Client: My target is a C-type lectin domain-containing protein from Pelodiscus sinensis: MCSPPGLPAACCPDDWIKIQRECFYFSKAQGDWTNGQNSCSSLNASLAWIDSPEVLGSLLPYPGKLDHWIGLRKDTVGVWRWVNGTEFDHRFQIQGGAYCVYLDKEVKVISSSCSTERKWICSKL

My starting design is an 80-residue minibinder: LEVIIRVKEEKLSREKRDKIDEMLDLAEMKGFIELRIKEEEEEEGGKEVKWIRIRIKPKSEKAKKKFEEIVKKIEKIISQ

The predicted pose of the binder on its target:
């Protein structure tokens, strides 16, 4: 039985994976970064906010063979920012100079063109 | 009207791919192009080969010259 509404997630919805205090969902569909964010929003979530390298590493068993967008993007002044508005604190390295960030099959953090079709990861507390 | 560039992923170093991706993002942000990128696998000689398909259109008639410049730069990077 899941926790009552309004409490930190003690369990996640069906098909979501609990890692620490968050629930993560790996999409079945593909689309560009914005498609991913809109899809996650429809699920009352956002593109994945990854709080630490430890959470990043815990995602390793789940992506399969495909790359996934996460909720990190470079803004118009060149600052890396999570979708929740928090500035990225550079706890891990982002490879590349493009504007949107994805995780590859080995959970490396890579930027690429925001118009690339990829699966995505949603997260919510 | 549109250009489709297909290149095998194995033919692009990480550096070349990063350069192309950054250039395309900037061009789209500046309103010069409409962009869609798809990564596709095909079987060739019994081996899986990954292709990158880049579809680029000029955003407007005014952007046509910038669009042509961008396409030429990408093709040059690929051929280096």
């Amino acid at each position: 039985m899941c926790s009552p509404p309004g409490l930190p997630a003690a369990c996640c919805p069906d098909d979501w994976i609990k890692i620490q205090r968050e629930c993560f969902y790996f999409s079945k569909a593909q689309g560009d970064w914005t498609n991913g964010q809109n899809s996650c929003s429809s699920l009352n979530a956002s593109l994945a906010w990854i709080d630490s390298p430890e959470v990043l590493g815990s995602l390793l068993p789940y992506p399969g063979k495909l790359d996934h967008w996460i909720g990190l993007r470079k803004d118009t002044v060149g600052v890396w920012r999570w979708v929740n508005g928090t500035e990225f604190d550079h706890r891990f390295q982002i490879q590349g100079g493009a504007y949107c960030v994805y995780l590859d099959k080995e959970v490396k953090v890579i930027s690429s063109s925001c118009s690339t079709e990829r699966k995505w990861i949603c997260s919510k507390l | 009207l549109e250009v489709i560039i297909r290149v095998k992923e194995e033919k692009l170093s990480r550096e070349k791919r990063d350069k192309i991706d950054e250039m395309l993002d900037l061009a789209e942000m500046k309103g010069f192009i409409e962009l869609r990128i798809k990564e596709e696998e095909e079987e060739e000689g019994g081996k899986e080969v990954k292709w990158i398909r880049i579809r680029i259109k000029p955003k407007s008639e005014k952007a046509k010259k910038k669009f042509e410049e961008i396409v030429k730069k990408i093709e040059k990077i690929i051929s280096q």

Where does it sit?

Consultant: On a site made mostly of loops, centred on target residues Q95 to Y99 and S112 to R118. The binder's first helix lies across both stretches, and its second strand runs alongside target S115 to E117. All structures and binding outcomes here are computed predictions, not measurements.

Client: For the first step, how do D21L and I37Y together change binding?

Consultant: They erode predicted binding severely. In the starting helix, D21 rests against target S112 and S113. On the strand, I37 touches target T116 and makes backbone hydrogen bonds with S115 and E117. The variant has no reliable placement, so neither swap can be singled out.

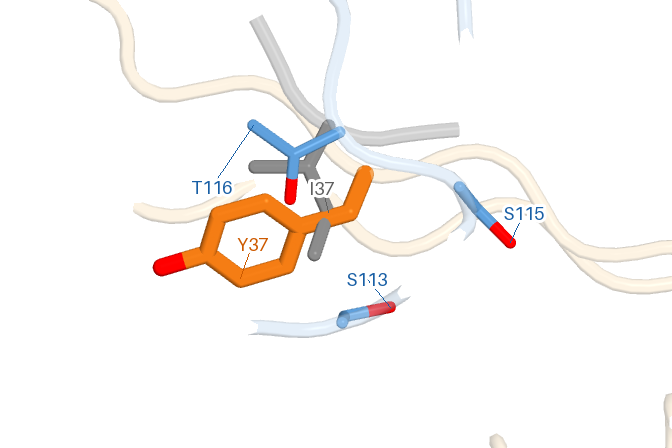
Binder swap I37Y, with the old side chain gray, the new one orange, and target S113, S115 and T116 blue. These views use one predicted model apiece and draw its polar contacts as dashes; a bond that most other predictions lack is treated as absent in the text.

Client: If we introduce E22W and D25S, should we expect improvement?

Consultant: No, expect a steep decline. Helix residue D25 hydrogen-bonds to target S113 and the backbone of Y99 and C114. Serine, perhaps too short to reach, makes none of these bonds and just leans on target A98 and Y99. W22 only grazes target G97, where E22 sits snugly, so either swap could contribute.

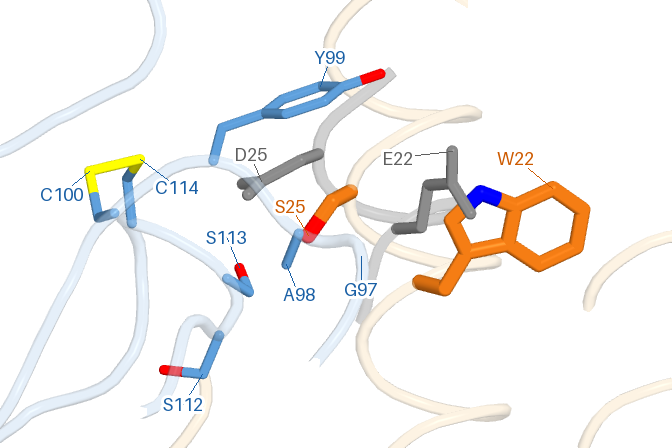
Binder swaps D25S and E22W beside target G97 to C100 and S112 to C114.

Client: E39D: good idea or bad idea for binding?

Consultant: Bad idea; predicted binding drops. Strand residue E39 forms a salt bridge with target R118 while lying near the like-charged D67. The shorter aspartate loses the bridge but keeps the unfavorable neighbor, which probably explains the decline.

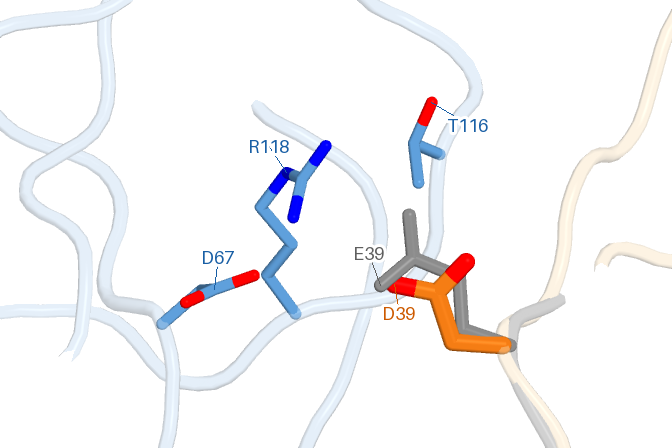
Binder swap E39D with target D67, T116 and R118.

Client: Does the I4V variant bind less or more avidly than the running best?

Consultant: About equally, as modelled. Position 4 is on the binder's first strand, and neither side chain has a lasting contact with the target. The swap is not kept.

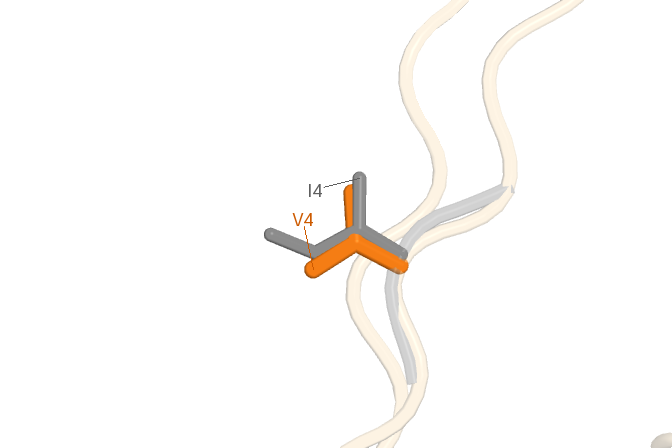
Binder swap I4V, with no target residue near enough to draw.

Client: Are R17K and L35E expected to increase affinity?

Consultant: No; a large decrease is expected. Helix residue R17 lies near target R118, also positive, and strand residue L35 rests on target S115. Lysine keeps the charge, while glutamate replaces a nonpolar side chain with an acid. No dependable bound arrangement emerges, leaving the cause unclear.

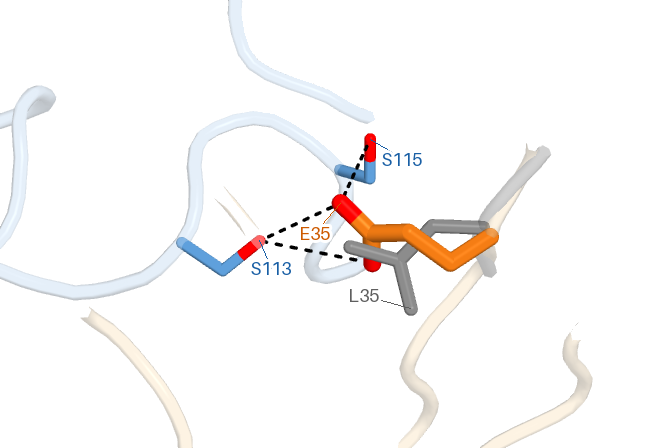
Binder swap L35E near target S113 and S115.

Client: Briefly, what does D18K do to binding?

Consultant: It sharply erodes predicted binding. Helix residue D18 lies against target G96, and lysine reaches both G96 and G97. Meanwhile, binder D21 loses target S112 and binder E22 loses G97, suggesting that the long, positive side chain disturbs how the helix sits.

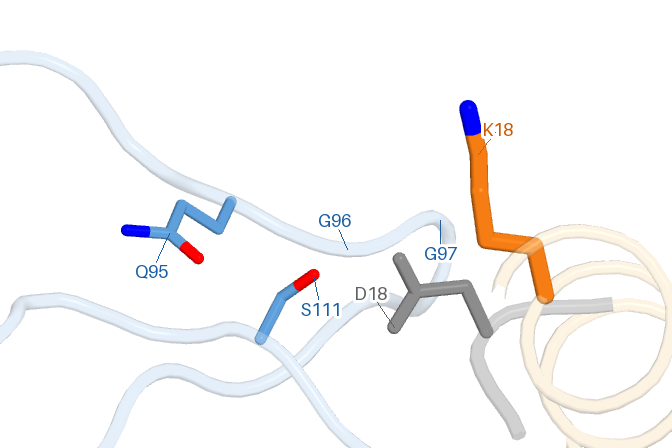
Binder swap D18K with target Q95, G96, G97 and S111.

Client: Should we expect the binder to improve with E22A and D25E?

Consultant: No, expect a large decline. The helix's contact with target G97 through E22 and its hydrogen bonds through D25 give way to an uncertain placement. Glutamate keeps the charge at 25 but may be too long, though the alanine could also matter.

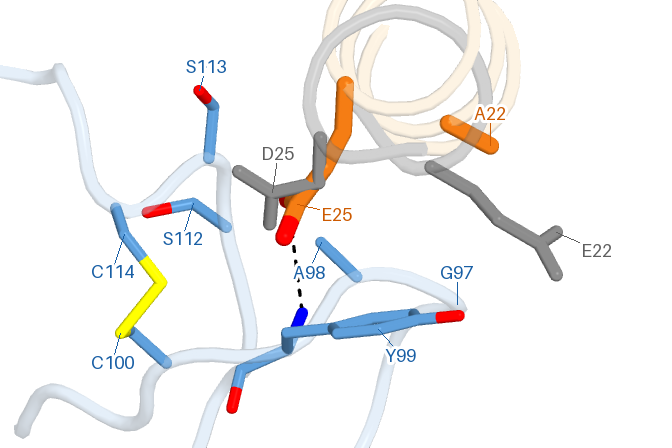
Binder swaps D25E and E22A beside target G97 to C100 and S112 to C114.

Client: D18P with D25E: good idea or bad?

Consultant: Bad idea; computed binding falls steeply. No convincing complex remains to show binder position 18 meeting target G96, or 25 bonding to Y99, S113 and C114. Proline tends to disrupt helices, but its effect cannot be separated from that of D25E.

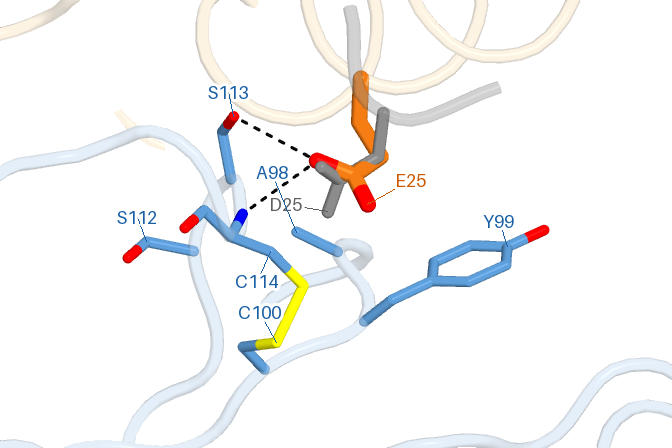
Binder swap D25E with target A98 to C100 and S112 to C114.

Client: Would R14H bind less or more avidly than the running best?

Consultant: More avidly, by prediction. Helix residue R14 touches target Q95, whereas histidine has no steady partner. The gains appear elsewhere: binder D18 hydrogen-bonds to the target's G97 backbone, the binder's L35 backbone bonds to target S115, and binder R36 settles against target E117. Removing the long arginine may let the binder seat better. R14H joins the running best.

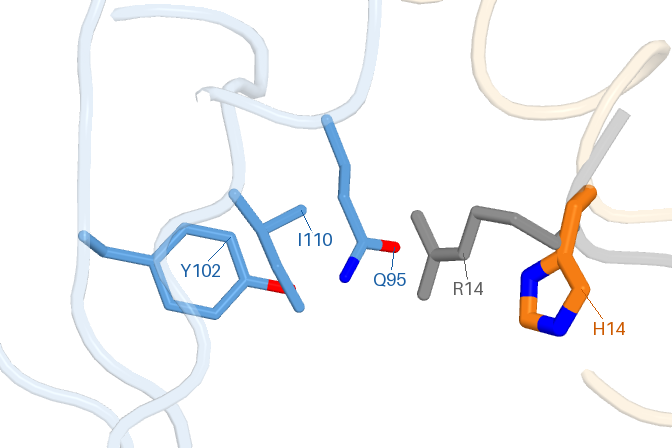
Binder swap R14H with target Q95, Y102 and I110.

Client: Is adding E28V and K38R expected to raise affinity?

Consultant: Yes, an increase is expected. On the strand, K38 merely touches target E117, while arginine adds a salt bridge. On the helix, V28 gives up E28's hydrogen bond to target S115. Binder D21 gains a bond to the target's S113 backbone, and binder L35 loses its bond to S115. The salt bridge plausibly helps, but neither swap is isolated. Both carry forward.

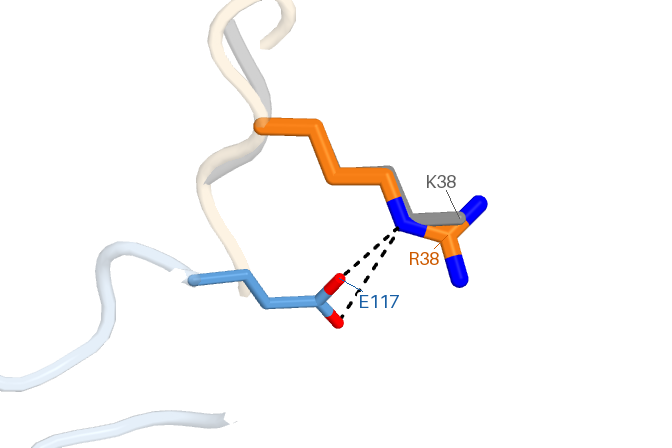
Binder swap K38R beside target E117.

Client: How does M29L change binding?

Consultant: It leaves predicted binding about as is. Helix residue M29 lies against target T76 and Y99, and leucine only brushes them, so close contact here seems dispensable. M29 stays.

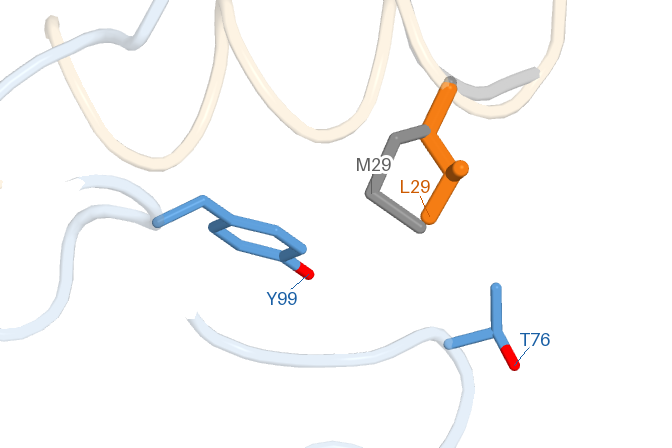
Binder swap M29L with target T76 and Y99.

Client: If this step introduces D21N, should the binder improve?

Consultant: No, expect a large decline. Binder D21 touches target S112 and S113 and hydrogen-bonds to the S113 backbone. Asparagine touches target A98 and S113 without that bond. Since the size hardly changes, the site likely favors a charged carboxylate, a strong hydrogen-bond acceptor.

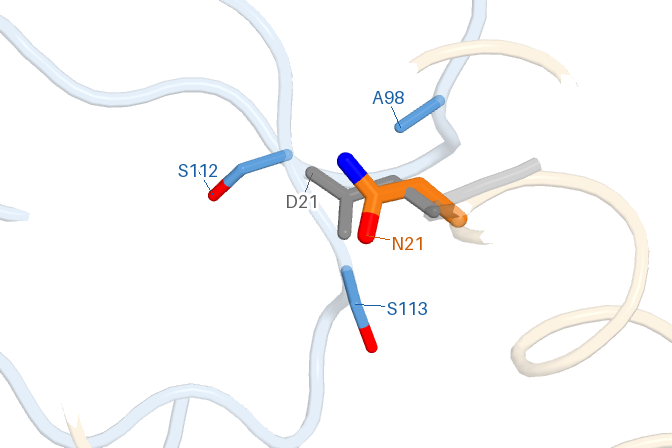
Binder swap D21N with target A98, S112 and S113.

Client: D25E plus R36L: good or bad for binding?

Consultant: Bad; modelled binding drops sharply. The running best has D25's hydrogen bonds and a salt bridge from strand residue R36 to target E117, while the variant cannot be placed with confidence. Every pair containing D25E fares this way, which casts suspicion on it without isolating it.

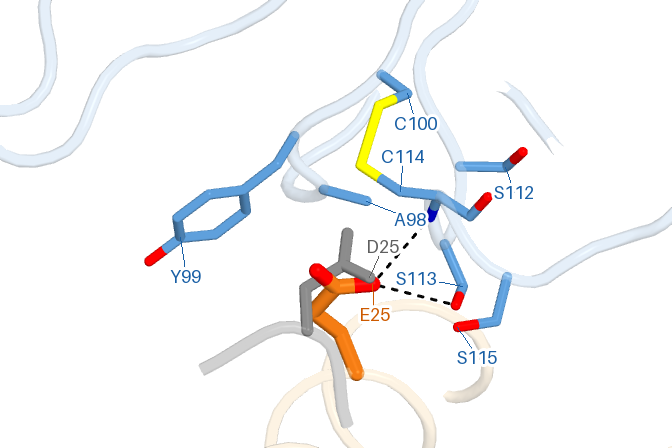
Binder swap D25E with target A98 to C100 and S112 to S115.

Client: Does the variant with D21E and L35Q bind less or more avidly than the running best?

Consultant: Far less avidly, as predicted. E21 keeps the bond to the target's S113 backbone and adds one to T116, and Q35 hydrogen-bonds to target S115, where leucine simply rests. But the binder shifts. Despite new contacts with target L66 and D67, its D18 loses target G96 and G97, and its D25 loses the bond to target Y99. The new bonds apparently fail to repay the displaced helix.

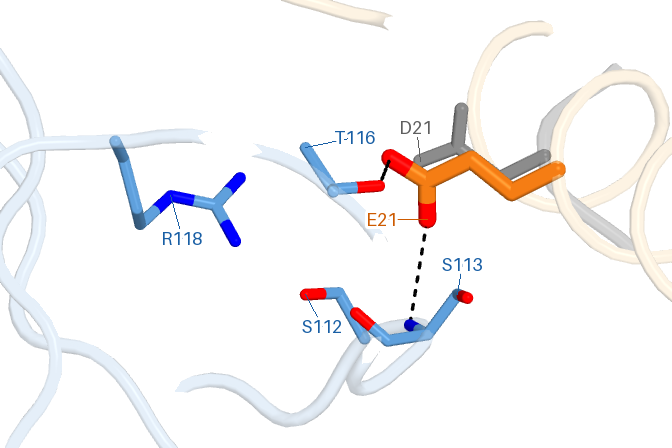
Binder swap D21E, with the old binder laid onto the new pose, near target S112, S113, T116 and R118.

Client: Are H14F and E22V expected to increase affinity?

Consultant: Yes, a gain is expected. Where H14 has no steady contact, phenylalanine nestles against target Q95, G96 and I110. V22 keeps E22's contact with target G97 and adds A98. Both helix swaps bring nonpolar surface to partly nonpolar patches, a plausible benefit, though their shares are unknown. Both join the running best.

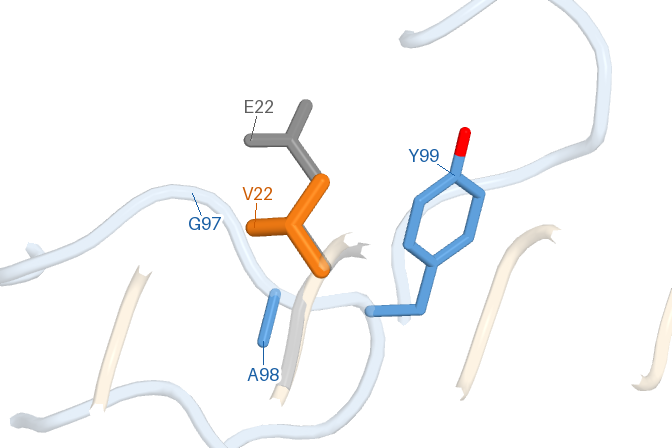
Binder swap E22V with target G97, A98 and Y99.

Client: How does R36A affect binding?

Consultant: Predicted binding is essentially unchanged. Alanine loses the salt bridge to target E117 and only skims S115. Binder R38 also pairs with E117, which may make R36 expendable. The swap is not kept.

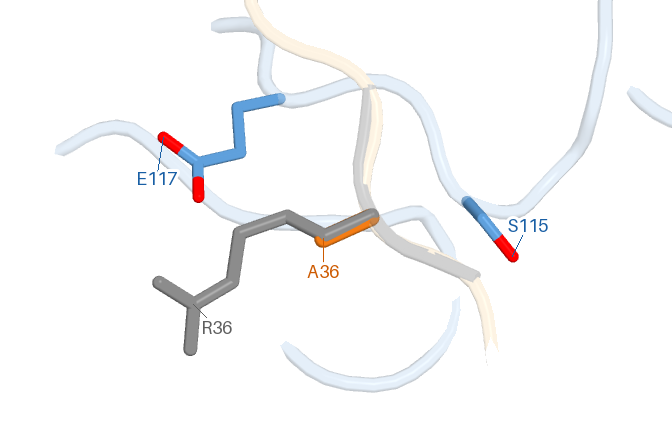
Binder swap R36A with target S115 and E117.

Client: Should we expect improvement from V22K and L35A?

Consultant: No, expect no meaningful change. Lysine meets target G97 and A98 as valine does, perhaps through its hydrocarbon stem. A35 largely loses leucine's contact with target S115, but binder I37 picks it up. Neither swap carries forward.

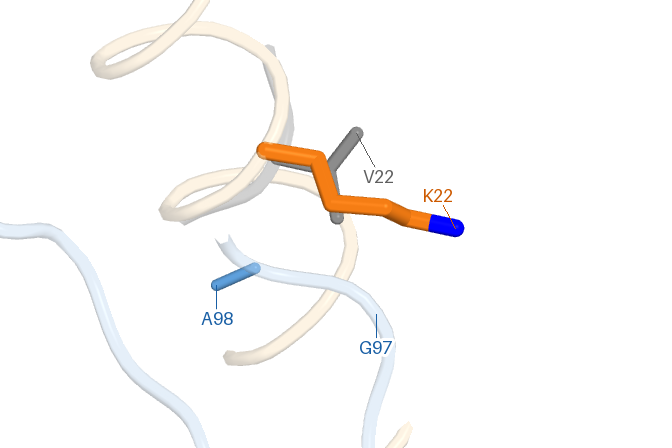
Binder swap V22K beside target G97 and A98.

Client: M29L with R38A: good idea or bad idea?

Consultant: Neither, really. Predicted binding holds steady. L29 loses target T76 and scarcely reaches Y99, and A38 gives up the salt bridge to target E117. Binder R36 is still present and may compensate. The running best stands.

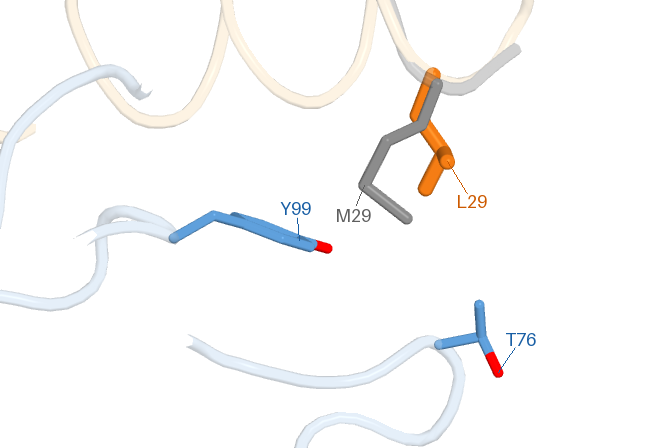
Binder swap M29L next to target T76 and Y99.

Client: Which design is best overall?

Consultant: The one carrying R14F, E22V, E28V and K38R, predicted to bind far better than the start, with a confidently modelled interface: LEVIIRVKEEKLSFEKRDKIDVMLDLAVMKGFIELRIREEEEEEGGKEVKWIRIRIKPKSEKAKKKFEEIVKKIEKIISQ

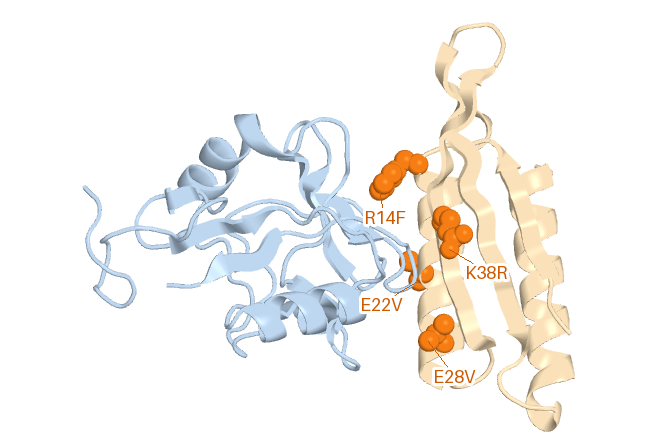
The whole final complex, with the target pale blue, the binder pale orange, and side chains that differ from the start as orange spheres.

Client: So what does this target want from a binder?

Consultant: The predictions favor a helix with aspartates at 18, 21 and 25, facing target G96 and G97, S112 and S113, and the Y99 and C114 backbone, respectively. Single swaps support the first two, while the case for D25 rests on paired swaps. Around them, phenylalanine at 14 and valine at 22 are favored together.

On the binder's strand, they favor I37's backbone pairing with target S115 and E117, and a glutamate at 39 long enough to reach target R118. Arginines at 36 and 38 meet target E117. Either seems dispensable, but losing both is untested. Binder position 29 tolerates leucine, and lysine at 22 is tolerated alongside alanine at 35.

The predictions argue against lysine at 18, asparagine at 21 and aspartate at 39. On weaker, paired evidence, also avoid replacing D25, other swaps at 21, proline in the helix, bulky aromatics at 22 or 37, and glutamate or glutamine at 35.